Alpha-2-HS-glycoprotein, or fetuin-A, is a plasma protein, and the target here is a cystatin-type domain of the pig form. The binding site spans one face of a helix, the neighbouring strands and a loop.

Target sequence: KVCPNCPLLAPLNDSRVVHAAESALAAFNAQSNGSYLQLVEISRAQLVPLSASVSVEFAVAVTDCVAKEAYSPTKCNLLVEKQYGFCKGTVTAKVNEEDVAVTCTVFQTQPV

Starting antibody Fv: VH: QVQLQESGPGLVKPSETLSLTCTVSGFSVRNHNLHWVRQAPGKGLEWLGVIHILGGTFYNTPFTSRLTISVDTSKNQFSLKLSSVTAADTAVYYCARLEDKSFPHWGQGTLVTVSS VL: EIVLTQSPDFQSVTPKEKVTITCRASQSVSSKLHWYQQKPDQSPKLLIKHASTLQSGIPSRFSGSGSGTDFTLTINSLEAEDAATYYCQQLSDTPTTFGQGTKLEIK

Structure prediction before any mutation:
Amino acid sequence: KVCPNCPLLAPLNDSRVVHAAESALAAFNAQSNGSYLQLVEISRAQLVPLSASVSVEFAVAVTDCVAKEAYSPTKCNLLVEKQYGFCKGTVTAKVNEEDVAVTCTVFQTQPV
Amino acid sequence: QVQLQESGPGLVKPSETLSLTCTVSGFSVRNHNLHWVRQAPGKGLEWLGVIHILGGTFYNTPFTSRLTISVDTSKNQFSLKLSSVTAADTAVYYCARLEDKSFPHWGQGTLVTVSS
Amino acid sequence: EIVLTQSPDFQSVTPKEKVTITCRASQSVSSKLHWYQQKPDQSPKLLIKHASTLQSGIPSRFSGSGSGTDFTLTINSLEAEDAATYYCQQLSDTPTTFGQGTKLEIK
Repeated sequence: KVCPNCPLLAPLNDSRVVHAAESALAAFNAQSNGSYLQLVEISRAQLVPLSASVSVEFAVAVTDCVAKEAYSPTKCNLLVEKQYGFCKGTVTAKVNEEDVAVTCTVFQTQPV
Repeated sequence: QVQLQESGPGLVKPSETLSLTCTVSGFSVRNHNLHWVRQAPGKGLEWLGVIHILGGTFYNTPFTSRLTISVDTSKNQFSLKLSSVTAADTAVYYCARLEDKSFPHWGQGTLVTVSS
Repeated sequence: EIVLTQSPDFQSVTPKEKVTITCRASQSVSSKLHWYQQKPDQSPKLLIKHASTLQSGIPSRFSGSGSGTDFTLTINSLEAEDAATYYCQQLSDTPTTFGQGTKLEIK
């Protein structure tokens, strides 16, 4: 018997998945006191169709921009010494908005 | 330029299913929240429901058991089906696109009459 | 469900006069209240969004005000083309709802 409200693994190029990753990252950057993060790639996604909820996991890269400022993201450069991070987000549809839960962790660069 | 246009049969018999299609141009149905609103002759506007970018549907309470909204991305269309119709469902039906939490874009409307 | 009650239901007005239409919500909608104009056999046209923000392409004689439960649409110096039915709409809570409409006619 089909489980209509169970999480389903989703293709990473699905437009709902891409939208969810972008929404989650935008929400993180809007509240961040640190560097603006750019999306690198989505690594995992799940859809819950009846709840209109998308969970995404994705890699990000640190830029030279400050996240909270009204700044042009297209002019942000990656750091000379590349820094990456990982985010998990859940985006849930509402009638005229979205609920977003997101956490991101930037990896420390280690010698060896 | 953003355009929406409703199409479907103008006459539906009681107890049958009303089926309408909204064909859009100037944007992709997969990128916007898309709504149906109706207006009975000489009456005000009544919101029916929405299909969200993320694929979820939300219906106005009186219609939850009878209404289905769906999207066909290959045809750039979204659709309404309302089952078990009565004369009370006679109305002009509009499709509309949500933008900035209001409705700046509407179709021209199509009259559907429910008559035996 | 949030009920929007407009006043008046009907008004016959002289050109160049100031016209005021009110919309009262049964509970607070904050500023998530929008105004539409509808002429016979046409779809609604957005005039004011978020209580007071004029939509692009709408003449400056239209303005909106209010928050919470009491909202006003004002037409300063009415023109003949403004004869229409006006609706308020809230998008604060599900379901989105519309007022019953206010019909303006030219004397």

Numbering is sequential along each chain, with no antibody scheme applied. Binder residues are labelled heavy or light, and unlabelled residues belong to the target. All structures and changes in binding described here are computed, not measured.

Initially, heavy I53 and heavy L54 rest against H19 on the helix, while heavy H52 lies on strand residues A93 and E98. At the loop, heavy W47, heavy F58 and light T94 meet V95, heavy L98 and light L91 meet N96, and heavy K101 forms a salt bridge with E97. Each mutant is built from and compared with the template, the best design so far.

## Mutant 1

Under heavy G56Q/K101R, interaction with the target is predicted to be strongly disfavoured. In the template, heavy G56 grazes A52 and heavy K101 pairs with E97. Arginine keeps the positive charge, so crowding by glutamine is a possible cause, but the mutant cannot be placed reliably enough to tell.

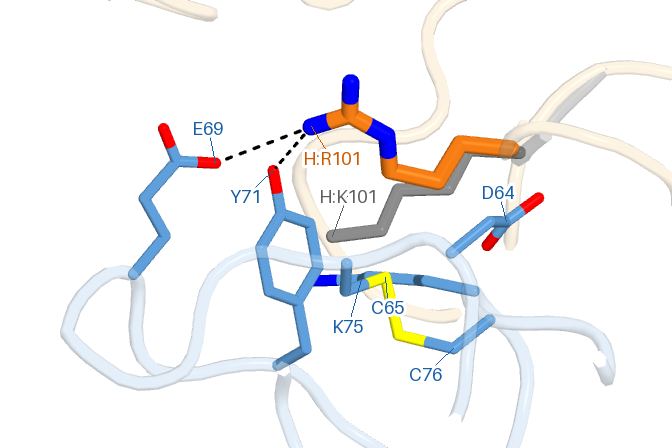
Heavy K101R near D64, E69 and Y71, with the old binder laid onto the new pose, the old side chain gray, the new one orange and target residues blue. In every panel, a dashed line is a polar contact in that particular model; the text goes by what most predictions agree on, which may be fewer bonds.

## Mutant 2

Heavy I53R/G56P with light D93S, compared with the template, produces tighter predicted binding. Heavy R53 keeps isoleucine's contact with H19 and adds a hydrogen bond to S23 and a salt bridge to E98. Heavy P56 settles against A52 and A93, small nonpolar partners suited to its ring. Heavy R30 and heavy N31 gain hydrogen bonds to H19, while light S93 makes no lasting contact. All three changes enter the template, their separate contributions unresolved.

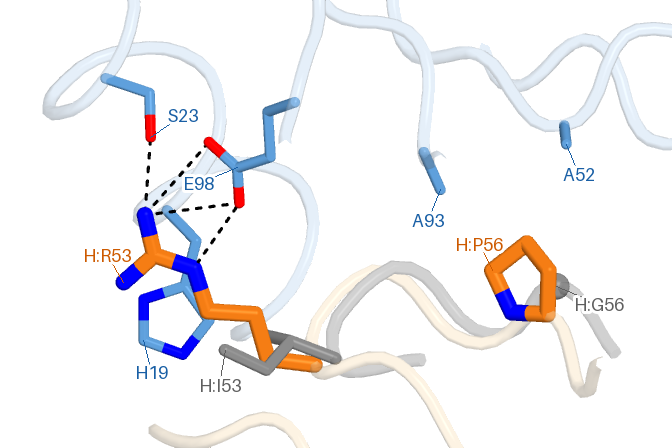
Heavy I53R/G56P with H19, S23, A52, A93 and E98.

## Mutant 3

Heavy R53Q/P56S with light T96V is evaluated for its effect on binding, and the prediction is unfavourable. Heavy Q53 hydrogen-bonds to H19 but gives up S23 and E98. Heavy S56 only skims the alanines that proline covers, and light V96 loses a faint contact with N96. Any of these losses could contribute, and the template stands.

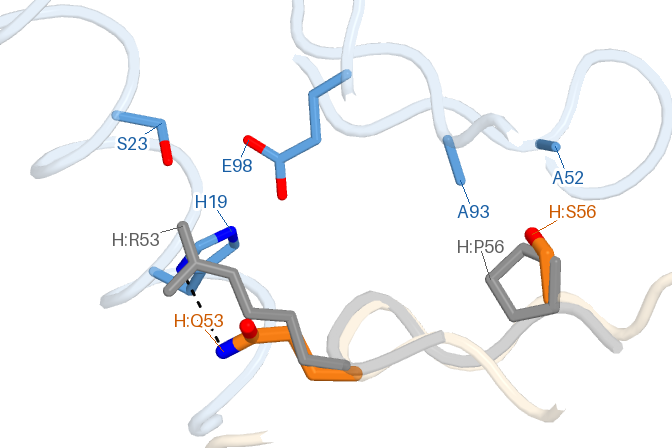
Heavy R53Q/P56S with H19, S23, A52, A93 and E98.

## Mutant 4

With heavy V50W/R53N, interaction is expected to be strongly disfavoured. No dependable arrangement of the complex emerges, so only the old contacts offer clues. Tryptophan may be too large for the place of heavy V50 against V95, and asparagine lacks the reach and charge that heavy R53 brings to E98.

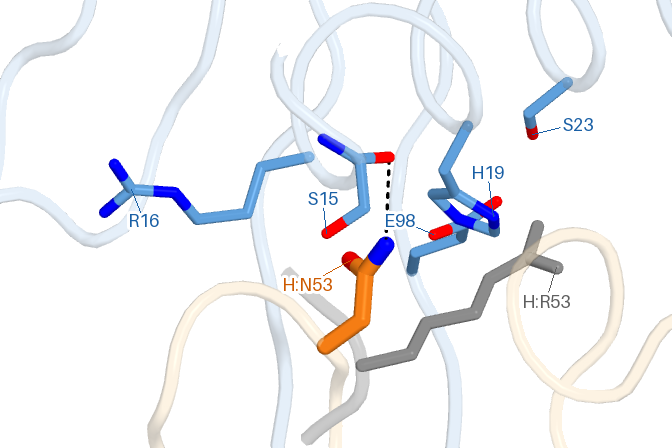
Heavy R53N with H19, S23 and E98.

## Mutant 5

Heavy R30N/H52D produces far looser predicted binding than the template. The original heavy R30 touches S15, and heavy H52 lies on A93 and E98 while bonding to the E97 backbone. An aspartate beside these glutamates would plausibly be repelled, although the mutant's placement is too uncertain to confirm this.

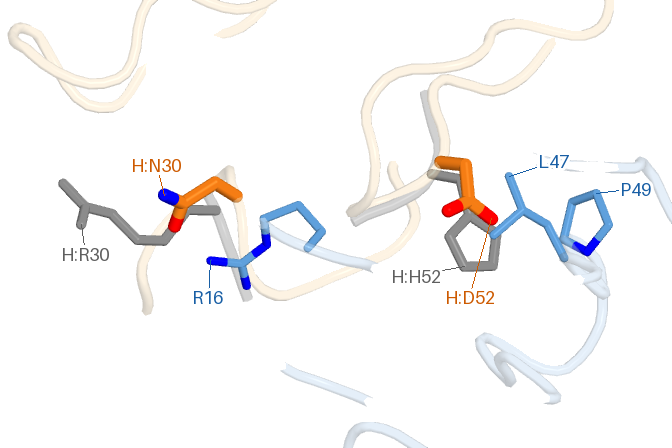
Heavy R30N/H52D near R16, L47 and P49, with the old binder laid onto the new pose.

## Mutant 6

For light T94N/P95S, the computed effect on binding is favourable. Light N94 has less contact with V95 than threonine does, but light S95 gains a backbone hydrogen bond to N96. The backbone of light S92 also bonds to N96, and that of light S93 pairs with the V95 backbone. Removing proline frees an amide and may let CDR-L3 fit the target loop more closely. Both changes are carried forward.

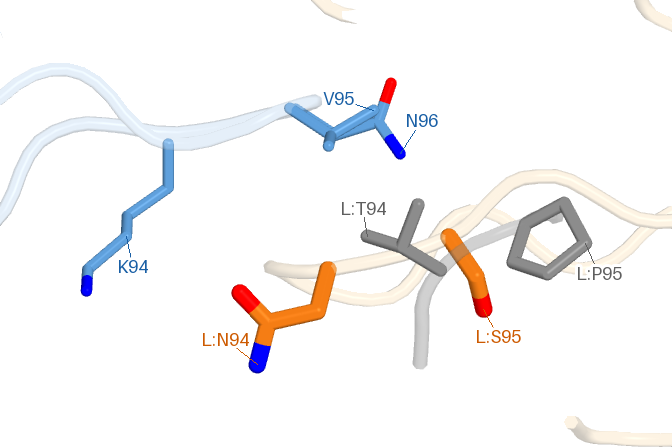
Light T94N/P95S with K94, V95 and N96.

## Mutant 7

Under heavy R30S/R53I, interaction is predicted to be essentially unaffected. Heavy S30 loses the backbone bond to H19, and heavy I53 still touches H19 but forfeits S23 and E98. The lost polar contacts thus appear dispensable here, which suggests that mutant 2 owes much to its other changes. The template keeps both arginines.

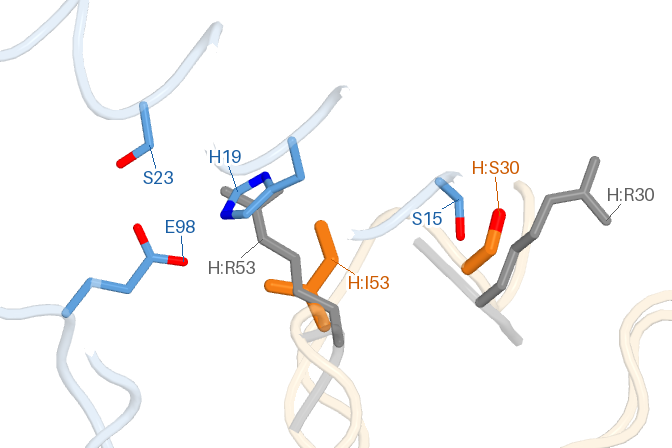
Heavy R30S/R53I with S15, H19, S23 and E98.

## Mutant 8

Heavy R53Y with light S93D gives much looser modelled binding than the template. Heavy Y53 hydrogen-bonds to S23 and E98 but cannot form the salt bridge. Light D93 loses the backbone bond to N96 and brings a negative charge close to E97 and D99. Since mutant 7 tolerates losing that salt bridge, repulsion is the likelier explanation.

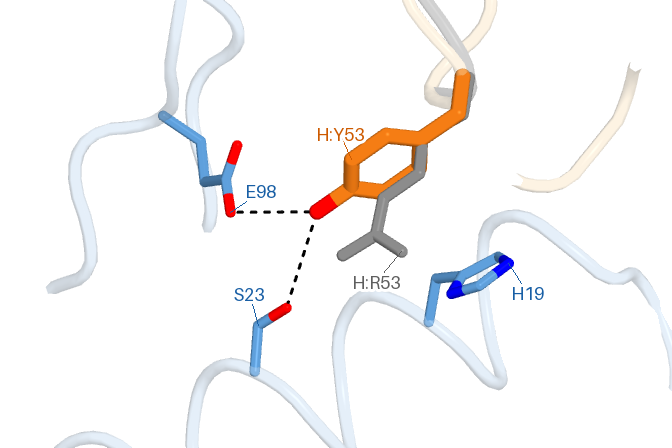
Heavy R53Y with H19, S23 and E98.

## Mutant 9

Heavy R53F/F58Y with light S93Q is evaluated, and the prediction is strongly unfavourable. Heavy F53 loses the polar links to S23 and E98, heavy Y58 trades packing against A93 for a bond to its backbone, and light Q93 adds a bond to D99. Heavy R30 and heavy N31 lose their bonds to H19, and the former approaches the like-charged R16 while pairing with D14. The new polar contacts apparently fail to compensate, but no single change can be blamed.

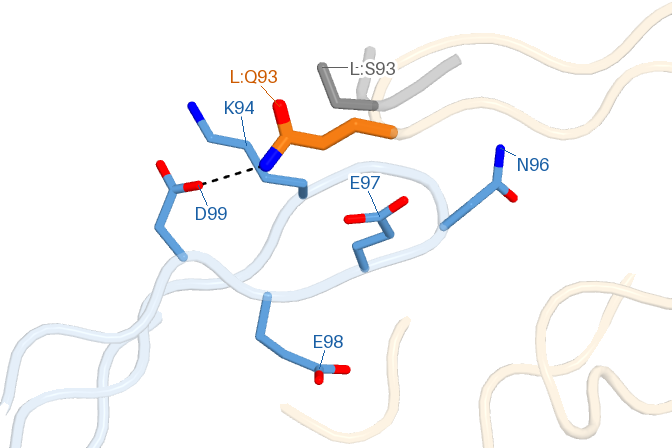
Light S93Q with K94, N96, E97 and D99.

## Mutant 10

With heavy H52N and light N94T, interaction is expected to stay about the same. Heavy N52 remains against A93 and bonds to the backbone of K94 instead of E97, perhaps an even exchange. Light T94, like the asparagine it replaces, only brushes the loop. Neither change is kept.

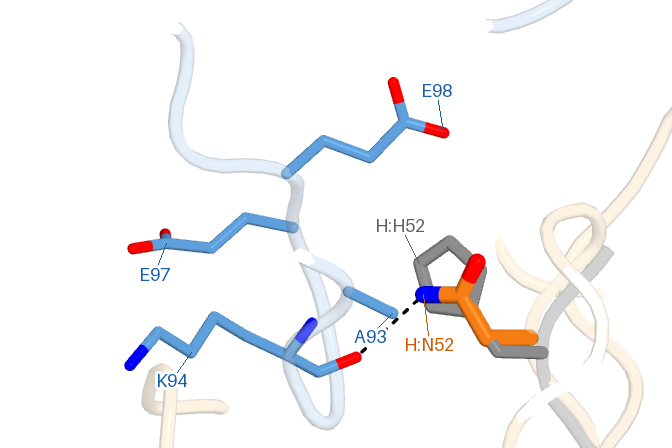
Heavy H52N with A93, K94, E97 and E98.

## Mutant 11

Light S31N/L91V, compared with the template, produces slightly tighter predicted binding. Light position 31 has no persistent contact before or after, and light V91 rests on N96 as leucine does. Heavy V50 regains contact with V95, so the smaller side chain may let the target loop seat a little better. This mutant becomes the template.

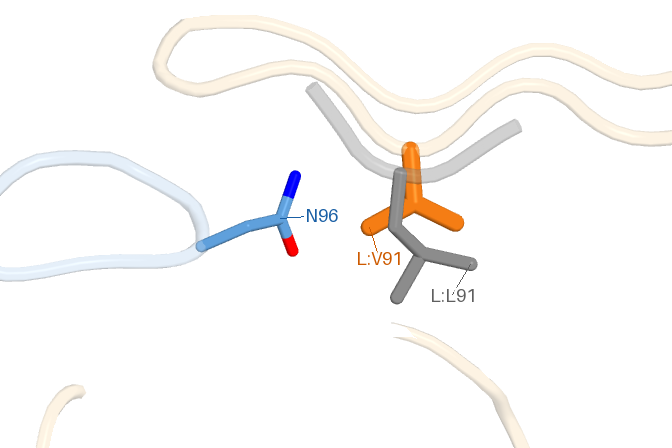
Light L91V with N96.

## Mutant 12

For heavy L54I/K101L with light S93I, the computed effect is unfavourable. Heavy L54 spans R16, A20, V91, A93 and E98, whereas isoleucine, which branches nearer the backbone, reaches only V54, V91 and A93. Heavy L101 replaces the salt bridge with packing against N96 and E97, and light I93 preserves the backbone bonds. The heavy changes therefore seem the more probable source of the loss.

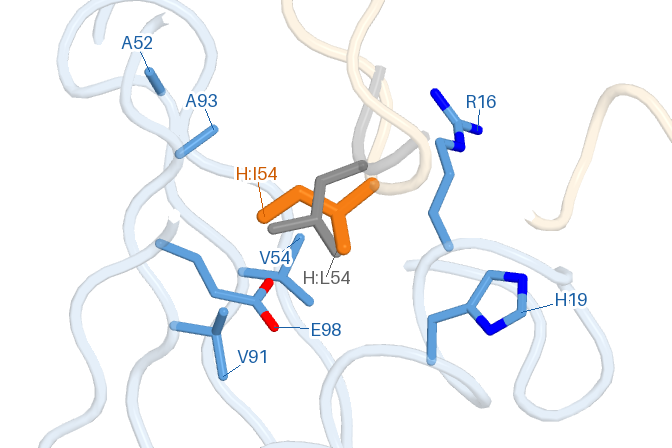
Heavy L54I with R16, V54, V91, A93 and E98.

## Mutant 13

Under heavy K101Y with light S92N, interaction is predicted to be about unchanged. Heavy Y101 lies against E97 and hydrogen-bonds to it, apparently an adequate substitute for the salt bridge. Light N92 keeps the bond to N96, which uses the binder's backbone and so need not depend on serine. The template is retained.

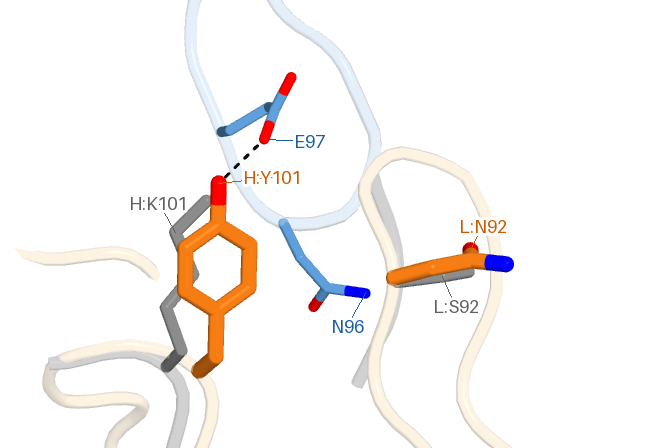
Heavy K101Y and light S92N with N96 and E97.

## Mutant 14

Heavy R53F with light N94D gives slightly looser modelled binding. Heavy F53 touches H19 and E98 without arginine's polar bonds, and light D94 remains at the margin of K94 and V95. Light S93 loses its backbone bond to N96, but a new salt bridge from light K32 to E97 may soften the cost. The small effect suggests that phenylalanine alone does not explain mutant 9.

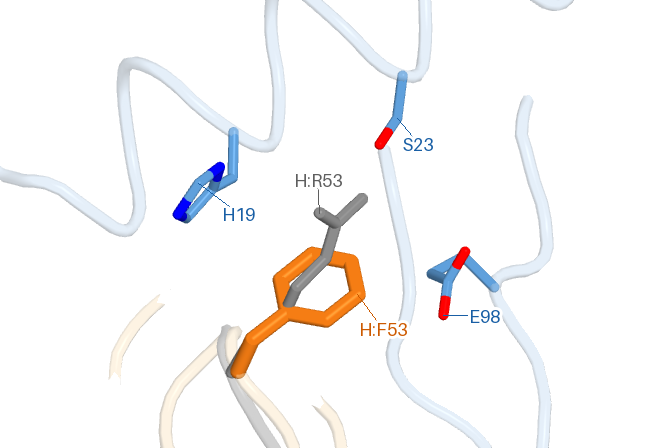
Heavy R53F with H19, S23 and E98.

## Mutant 15

Heavy H35S/P56I is evaluated, and the predicted effect is strongly unfavourable. Heavy I56 still covers A52 and A93, and heavy S35 loses only glancing contacts with V95 and N96, so the direct contacts explain little. However, heavy W47 parts from V95 and light V91 from N96, hinting that the cradle around the target loop is disturbed.

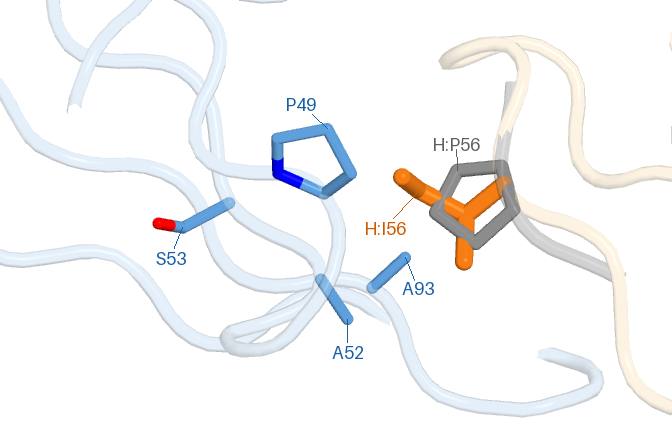
Heavy P56I with P49, A52, S53 and A93.

## Mutant 16

With heavy N31L/H52N, interaction is expected to be disfavoured. Heavy N52 makes the same exchange that is tolerated in mutant 10, which points toward the other change. Heavy L31 loses both the packing and the hydrogen bond that asparagine offers H19. Nearby, heavy R30 gives up its bond to H19 and heavy R53 its bond to S23.

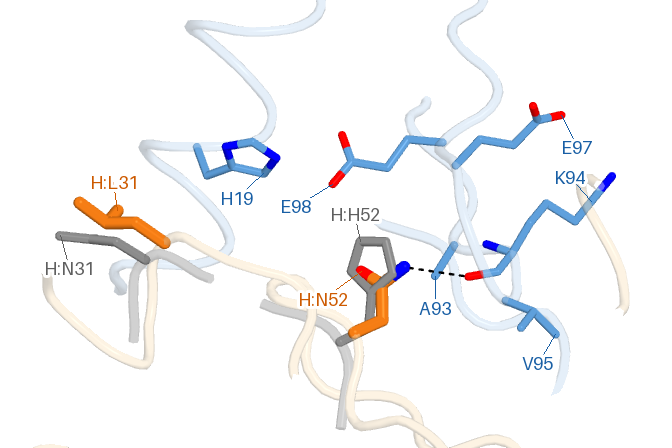
Heavy N31L/H52N with H19, A93, K94, E97 and E98.

## Mutant 17

Heavy R30T/L54Q produces far looser predicted binding than the template. Heavy T30 preserves the contacts with S15 and H19, but heavy Q54 keeps only A20 and V91 of leucine's partners. The probable cost is that of placing a polar amide in a largely nonpolar patch between helix and strand.

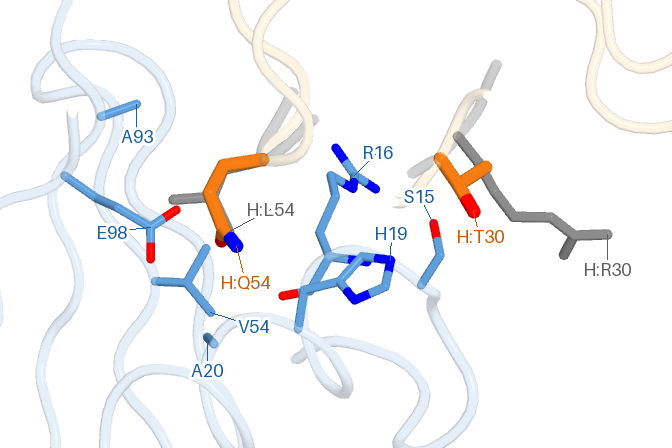
Heavy R30T/L54Q with S15, R16, H19, A20 and A93.

## Mutant 18

For heavy H52E/L54Y/F58Y, the computed effect on binding is strongly unfavourable. All three original residues touch A93, and the mutant yields no trustworthy complex. Glutamate may be repelled by E97 and E98, and tyrosine may overfill leucine's place, but the effects cannot be separated.

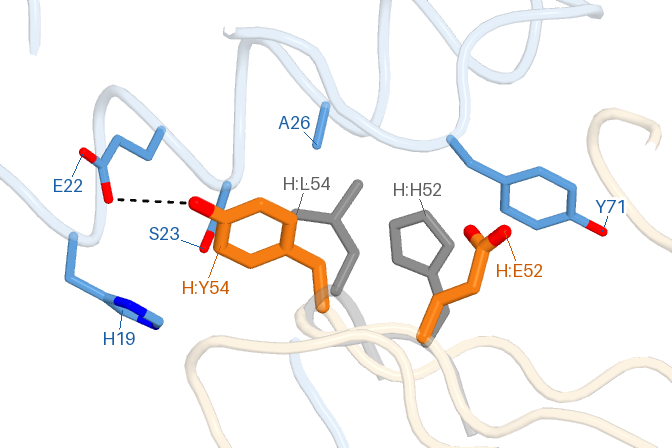
Heavy H52E/L54Y near H19, E22, S23 and Y71, with the old binder laid onto the new pose.

## The resulting design

The best design is mutant 11, which carries heavy I53R/G56P and light S31N/L91V/D93S/T94N/P95S. It is predicted to bind far better than the starting antibody, with moderate confidence in the modelled interface.

Final sequence: VH: QVQLQESGPGLVKPSETLSLTCTVSGFSVRNHNLHWVRQAPGKGLEWLGVIHRLGPTFYNTPFTSRLTISVDTSKNQFSLKLSSVTAADTAVYYCARLEDKSFPHWGQGTLVTVSS VL: EIVLTQSPDFQSVTPKEKVTITCRASQSVSNKLHWYQQKPDQSPKLLIKHASTLQSGIPSRFSGSGSGTDFTLTINSLEAEDAATYYCQQVSSNSTTFGQGTKLEIK

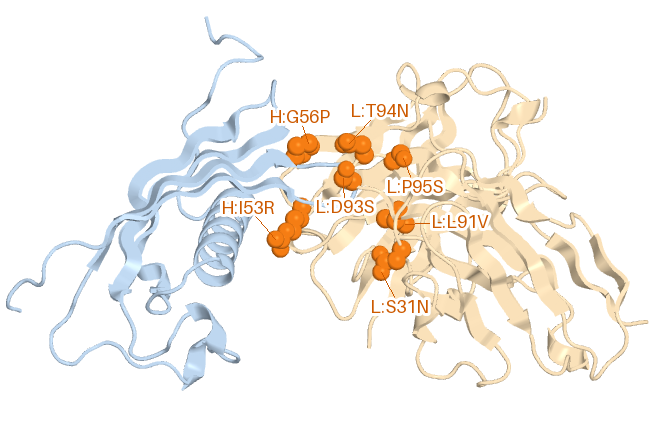
The whole final complex, with the target pale blue, the binder pale orange and side chains that differ from the start as orange spheres.

The predictions favour a binder that cradles the target loop and covers the nonpolar patch beside it. Heavy W47, heavy V50 and heavy F58 supply nonpolar surfaces for V95, while heavy L98 and light V91 flank N96. Light S92, light S93 and light S95 hold the loop through backbone hydrogen bonds, an arrangement that appears with light T94N/P95S. On the patch, the preferred residues are leucine at heavy 54 and proline at heavy 56.

Around this core, the predictions favour hydrogen-bonding side chains: asparagine at heavy 31 for H19, histidine or asparagine at heavy 52 for the loop backbone, and lysine or tyrosine at heavy 101 for E97. Arginine at heavy 53 complements S23 and E98, although isoleucine can also serve.

They disfavour acidic residues at heavy 52 and light 93, near the acidic run from E97 to D99, as well as polar or differently shaped residues at heavy 54. Added bulk at heavy 50, tyrosine at heavy 58 and serine at heavy 35 also occur only in mutants predicted to be much poorer. Because every mutant combines changes, each of these single-position preferences remains an inference.